Redesigning a nanobody against FK506-binding protein 1

The target was FK506-binding protein 1 from Aspergillus oryzae: MGVERKIITRGSGPSPASGDKVSIHYTGWIYDPKKANKGFQGKQFDSSRSPGRGPLVVNIGQGKVIKGWDEGVMQMSLGEKSTLTITPDYGYGDKAAGKIPANSTLIFEVELLKIN

The starting nanobody, numbered sequentially along its chain, was: EVQLVESGGGLVQPGGSLRLSCAASGFTVSDSFMSWVRQAPGKGLEWIGRINRNGGTYYNPSLKSLVTISRDNSKNTLYLQMNSLRAEDTATYYCAKEVLIIVGSIIIASDPDYWGQGTTVTVSS

Structure prediction before any mutation:
Amino acid sequence: MGVERKIITRGSGPSPASGDKVSIHYTGWIYDPKKANKGFQGKQFDSSRSPGRGPLVVNIGQGKVIKGWDEGVMQMSLGEKSTLTITPDYGYGDKAAGKIPANSTLIFEVELLKIN
Amino acid sequence: EVQLVESGGGLVQPGGSLRLSCAASGFTVSDSFMSWVRQAPGKGLEWIGRINRNGGTYYNPSLKSLVTISRDNSKNTLYLQMNSLRAEDTATYYCAKEVLIIVGSIIIASDPDYWGQGTTVTVSS
């Protein structure tokens, strides 16, 4: 289980290596099994695309973010847009994180904009 | 008050093993990102590894085969197991609590904000 990646838009560049600085846009939802017709996207809890926001910049593959991002984003190629479905053990586990309840499965739409 | 106290250092022969402990107080280890860092005499700081809030571990690739980070949440204690020790592993070893940065709803580990006093490991033939 952990993280499942489904490509929306293929990338054409390299994939990040552990430790690389990545710039990404993301939108996140709580998984909702009742929303199959919407890709199981429940309540949106965050988006880097909201007005006044910009891409998130972070070092990947070093445990600085949730495991689902570390593994999922490192599989993506530059320019790729994908959905990452992340089980709680690869997310925030049994602890709430802001708007994200404990034991949540998460859906992220992620676009890999820049490596380094 | 946040406190971190390392122990378990000492003299060990090459090829030997040692387990360091880091007793924490003033916060819950399992709610934090925790790191081990070392400093050899006359050298800069070298990051060893991190344990995340949910128990996942990540290591400096050059040290991955030598070390294992674990914790005992009932004792609020972080551990560093070191094996196959070499002379170049002689250093002061520190545990550290890392800053959490929140961007929107995303939690990100950042630089350490609290350090222990360190425990010295000497690997000598």

Every structure and outcome here came from computation, and none from measurement.

The first mutant combined R50Y and N54H in CDR2. R50 had hydrogen-bonded to the backbone of target Q62 and rested against G63 and the like-charged K64, while N54 had bonded to the backbone of target D89. This binder was expected to bind less avidly than the starting design, which remained the incumbent. The model could not place it reliably, so neither swap could be singled out.

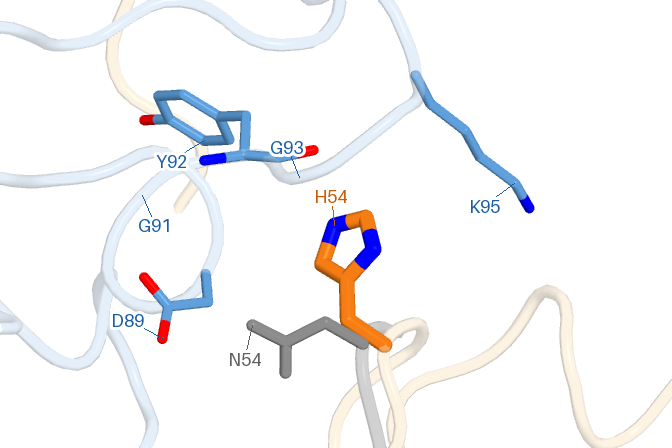
N54H near target D89, Y92 and K95, with the old side chain gray, the new one orange and target residues blue. In every panel, a dashed line is a polar contact in that particular model; the discussion ignores those that don't recur across predictions.

Next came F33Y, I107L and I108V. F33 had grazed target G63, I107 had held target Y92 through packing and a backbone hydrogen bond, and I108 had leaned on target L56 and V65. The swaps made predicted binding weaker and were dropped. L107 added target A97, but V108 lost L56. The shorter valine may have been responsible, though contacts shifted in CDR2 too.

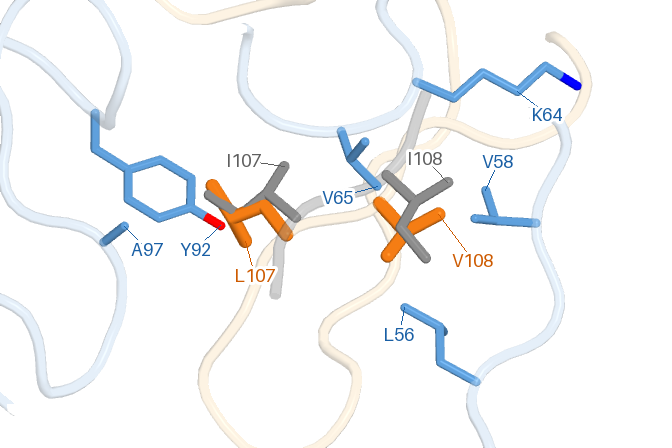
I107L and I108V with target L56, V65, Y92 and A97.

I107L was then paired with G56Y. I107 had lain against target Y92, while G56 had no lasting contact. In the model, this variant engaged the target far more strongly than the incumbent did, and replaced it. Y56 packed against target K67 and Y90, L107 reached target A97, and N54 gained a hydrogen bond to the backbone of target G91. Both swaps plausibly buried more surface, though neither was tested alone.

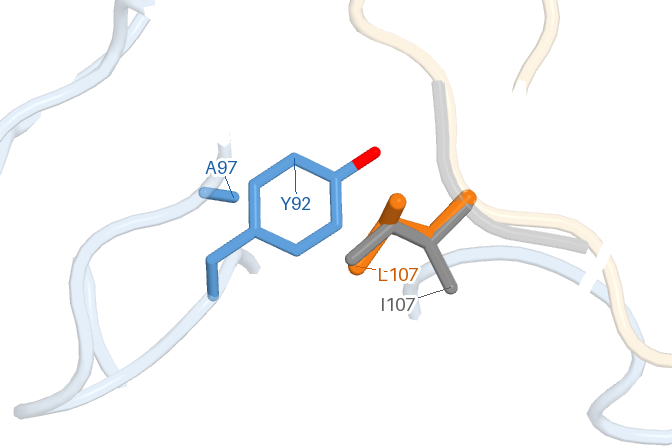
I107L beside target Y92 and A97.

The next mutant carried R53Y, N54L and A109V. Binder R53 had skimmed target Y92, K95 and A96, N54 had bonded to the backbones of target D89 and G91, and A109 had paired backbone to backbone with target K64. Per the model, the trio probably boosted affinity, and it was carried forward. Y53 hydrogen-bonded to the backbone of target Y92 and lay against K95, V109 kept alanine's contacts, and Y56 traded target Y90 for a bond to the D89 backbone. These gains may have outweighed the bonds lost at position 54.

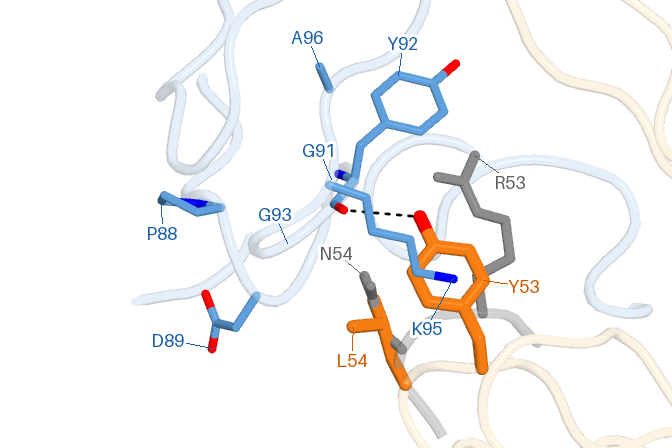
R53Y and N54L near target D89, G91, Y92 and K95.

V103I lengthened a CDR3 side chain that sat against target L56. Predicted affinity was similar to the incumbent's, so valine stayed. Isoleucine touched the same leucine, and its extra carbon apparently added little.

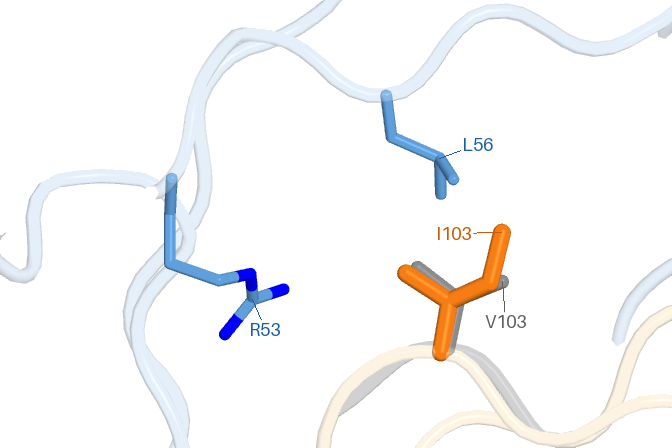
V103I beside target R53 and L56.

L54S and L107M changed one leucine lying loosely by target D89 and G91 to G93, and another touching target Y92 and A97. Computed affinity fell sharply relative to the incumbent. M107 kept its partners and S54 remained peripheral, but Y53 lost its bond to target Y92, and binder W47 and R50 lost packing against target Q62 and K64. The cost may therefore have been indirect.

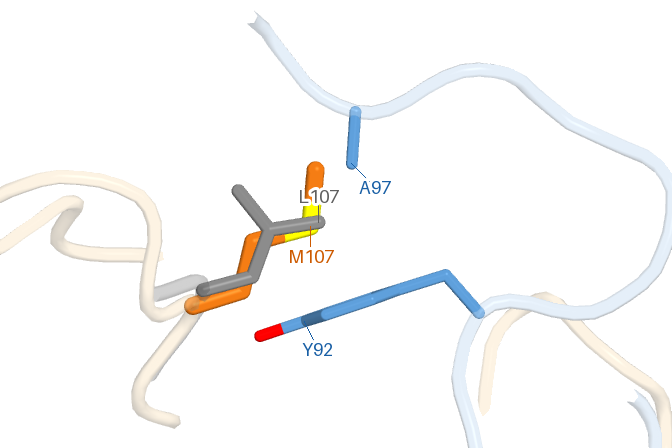
L107M beside target Y92 and A97.

S105N, I106L and S110T came together. S105 had packed and hydrogen-bonded with target F45 and D46, I106 had nestled among target Y26, W69 and F108, and S110 had no regular partner. This binder was expected to bind about as avidly as the incumbent and was not kept. N105 exchanged the bond to target F45 for bonds to the A97 and K99 backbones, L106 met the same aromatics, and T110 stayed free. I108 slipped off target L56, so gains and losses may have cancelled.

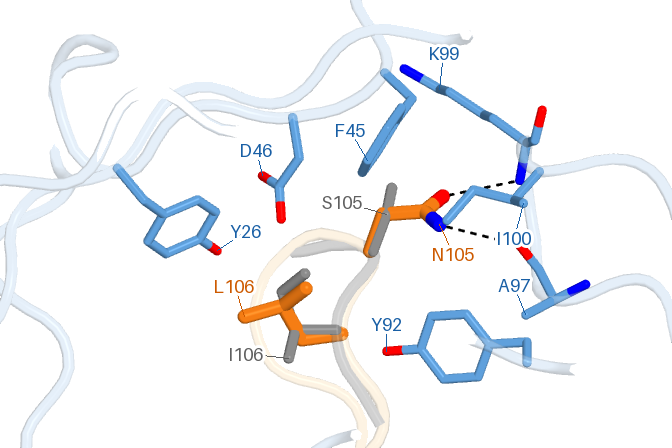
S105N and I106L among target Y26, F45, D46, A97 and K99.

Another mutant combined L54M, Y58N and S105M. L54 had hovered near target D89 and Y92, Y58 had covered target Q62 and G63, and S105 had held target F45 and D46. The swaps made predicted binding much weaker. Both methionines gained neighbors and N58 kept tyrosine's, but M105 lacked the bond to target F45, and L107 lost its bond to target Y92. Extra packing apparently could not repay the missing bonds or ring.

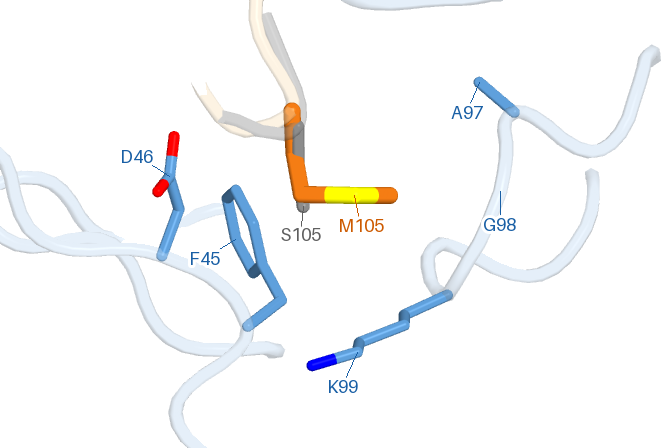
S105M with target F45, D46, G98 and K99.

Y58L alone replaced the ring lying over target Q62 and G63. The modelled variant engaged the target far less strongly than the incumbent did. L58 reached only Q62, and binder W47, R50 and Y53 each lost an interaction. A flat ring probably suited the exposed backbone around target G63 better than a branched side chain.

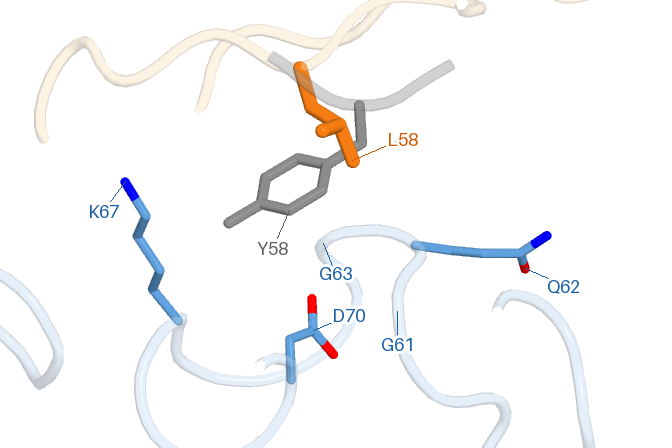
Y58L near target Q62, G63 and D70.

R50H changed the arginine that bonded to the backbone of target Q62 and ran alongside K64. Per the model, it probably lowered affinity a great deal. H50 bonded to the backbone of target G63 instead and lost K64. Arginine's reach seemed to matter more than any repulsion from that lysine.

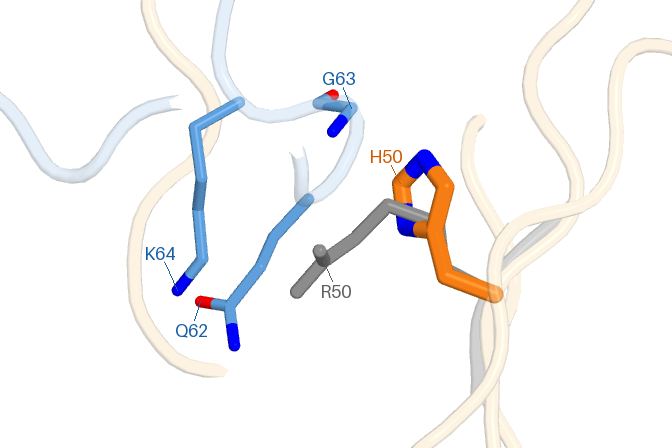
R50H beside target Q62, G63 and K64.

D31F and G104Y put aromatics where D31 had brushed target K95 and G104 had brushed target D46 and R53. Predicted affinity was far lower than the incumbent's. F31 found no stable partner, while Y104 met target R53 and bonded to the G54 backbone. However, S105 lost its bond to target F45 and I106 lost target W69, suggesting that bulk at 104 may have displaced the loop.

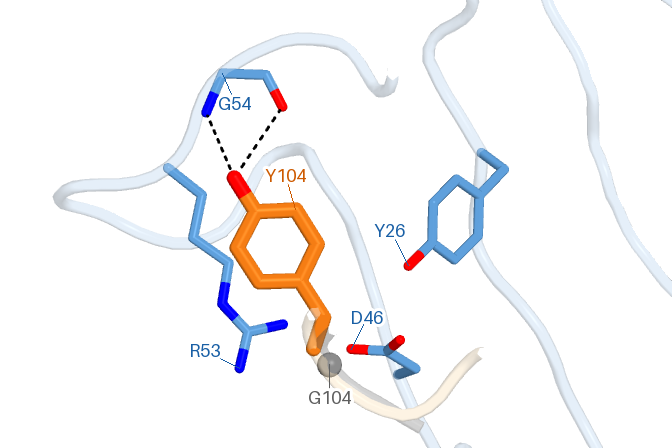
G104Y with target Y26, D46, R53 and G54.

R50A, S105W and L107D altered the partners of target Q62 and K64, F45 and D46, and Y92 and A97, respectively. Computed affinity dropped steeply relative to the incumbent. No dependable binding geometry emerged, so lost reach, crowding and a charge on a hydrophobic patch remained only guesses.

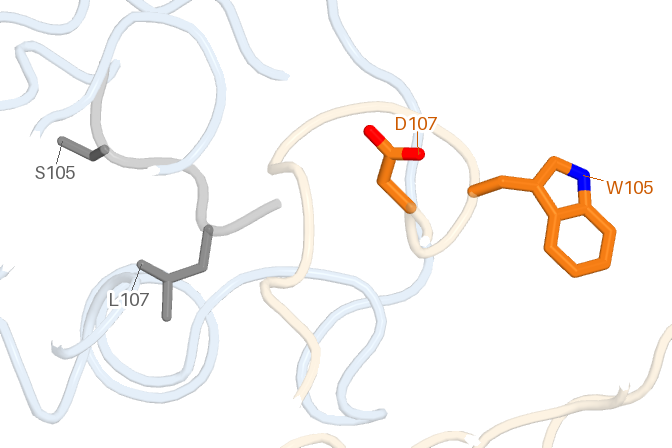
S105W and L107D, with the old binder overlaid on the new pose.

F33H, Y58L and I108Y followed. F33 had just reached target G63, Y58 had covered target Q62 and G63, and I108 had touched target L56. This binder was expected to bind far less avidly than the incumbent. Its placement was too uncertain to read contacts from, though Y58L had already been costly alone.

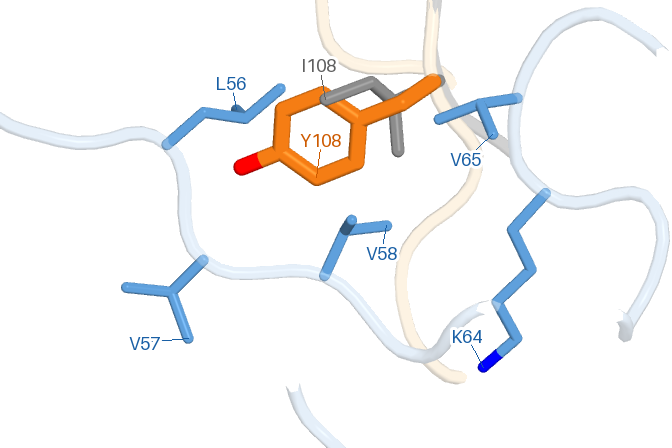
I108Y near target L56, V58, K64 and V65.

S105N and I106L returned as a pair, replacing the serine on target F45 and D46 and the isoleucine among target Y26, W69 and F108. They made predicted binding stronger, and the mutant became the incumbent. N105 again bonded to the backbones of target A97 and K99 while holding D46, plausibly bridging the pocket's rim, and L106 kept the aromatic contacts. The earlier tie had differed only by S110T, which apparently erased the gain, though the contacts did not show how.

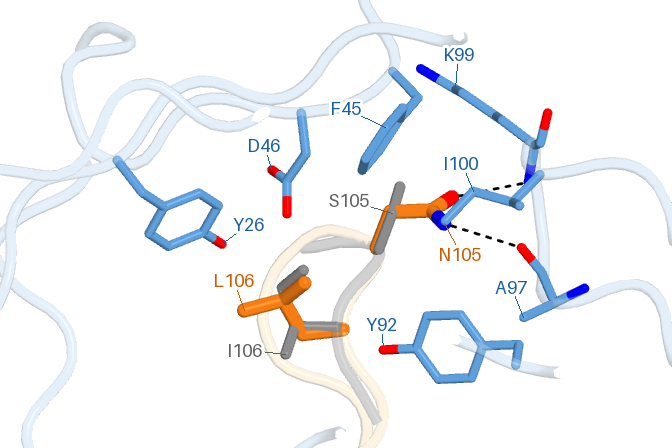
S105N and I106L with target Y26, F45, D46, A97 and K99.

Y58F and I108V trimmed the tyrosine on target Q62 and G63 and an isoleucine now only loosely touching target L56, V58, K64 and V65. The modelled variant engaged the target less strongly than the incumbent did. F58 kept the same partners and V108 settled against target V65, so the contacts did not reveal whether the missing hydroxyl or methyl mattered.

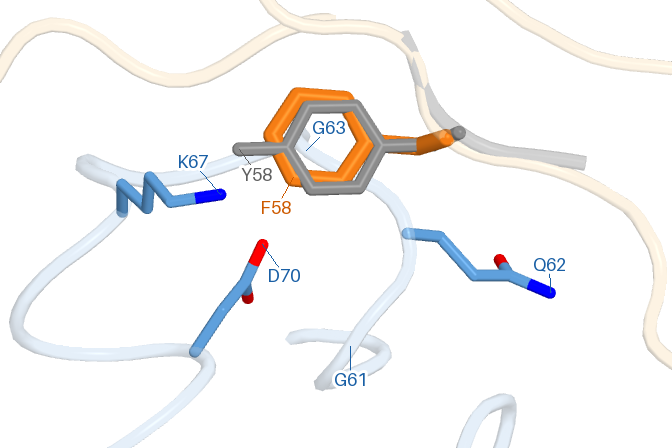
Y58F near target Q62, G63, K67 and D70.

L106I and I108V changed the leucine among target Y26, W69 and F108 and the isoleucine near target L56. Per the model, they probably lowered affinity. I106 met the same aromatics, while V108 fell out of reach of L56. Every mutant containing I108V had lost ground, hinting that valine was too short, although it was never tested alone.

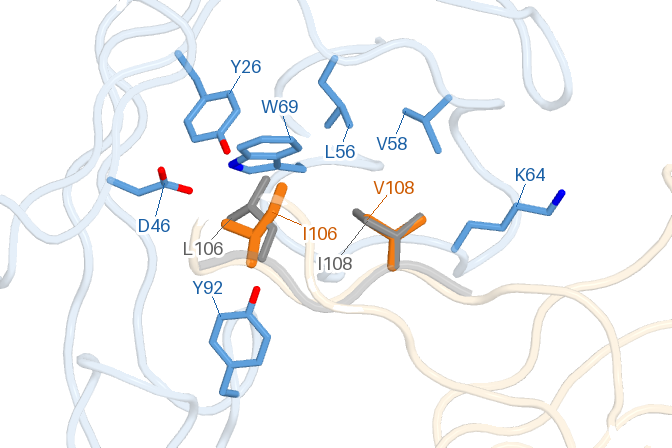
L106I and I108V with target Y26, L56, V58 and W69.

L100V and P112F involved CDR3 residues with no persistent target contact. Predicted affinity was lower than the incumbent's. Neither new residue gained a partner, but N105 lost its packing against target K99, perhaps through a change in loop shape.

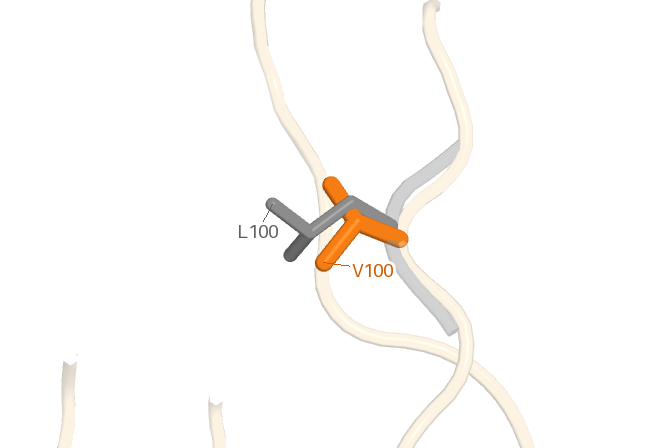
L100V in the binder.

P112F was also paired with N105S. P112 had stood clear of the target, while N105 had spanned target F45, D46, A97 and K99. Computed affinity decreased greatly relative to the incumbent. S105 regained the bond to target F45 but lost those to A97 and K99. That fitted a role for the asparagine bridge, though losing proline may have contributed.

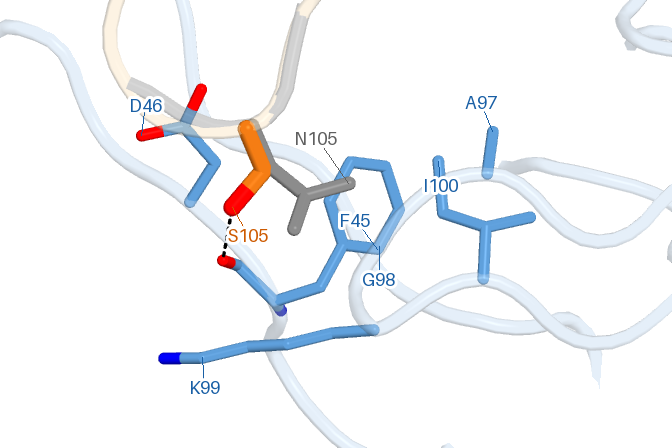
N105S among target F45, D46, A97 and K99.

E98D shortened an acidic CDR3 residue that had no stable contact with the target. This binder was expected to bind more avidly than the incumbent and took its place. D98 had no regular partner either, leaving the gain unexplained by contacts.

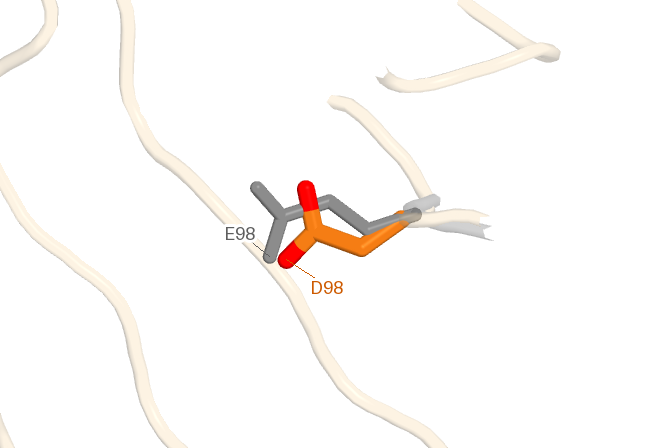
E98D in the binder.

The best design carried R53Y, N54L, G56Y, E98D, S105N, I106L, I107L and A109V. Its interface was modelled with confidence, and it was predicted to bind far more strongly than the starting nanobody.

Its sequence was: EVQLVESGGGLVQPGGSLRLSCAASGFTVSDSFMSWVRQAPGKGLEWIGRINYLGYTYYNPSLKSLVTISRDNSKNTLYLQMNSLRAEDTATYYCAKDVLIIVGNLLIVSDPDYWGQGTTVTVSS

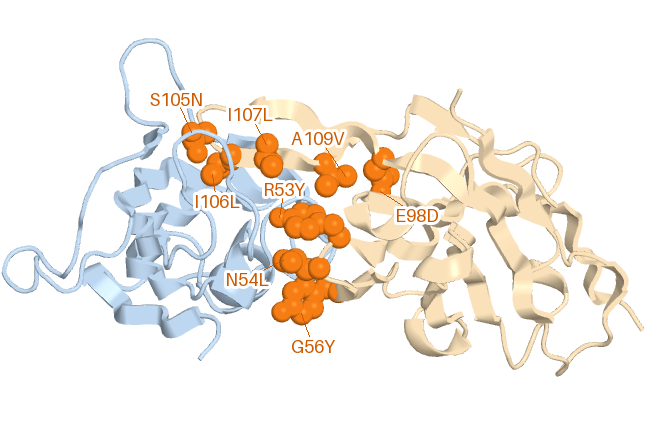
The final complex, with the target pale blue, the binder pale orange and side chains that differ from the start as orange spheres.

In CDR3, the predictions favored an aliphatic residue at 106 among target Y26, W69 and F108. Leucine did best there together with an asparagine at 105 that linked target D46 to the A97 and K99 backbones. Around them, they favored leucine at 107 against target Y92, valine or isoleucine at 103 and isoleucine at 108 by target L56, and a small hydrophobic residue at 109 pairing with the backbone of target K64. Away from the contact surface, aspartate was preferred to glutamate at 98.

In CDR2, they favored a long arginine at 50 reaching target Q62, and tyrosines at 53, 56 and 58 lying against target K95, K67 and the Q62 to G63 stretch, respectively. The clearest things to avoid were histidine at 50 and leucine at 58. With less certainty, because the swaps came in groups, the predictions also argued against bulk at 104 or 105, a charge at 107, resizing 108 and replacing the proline at 112.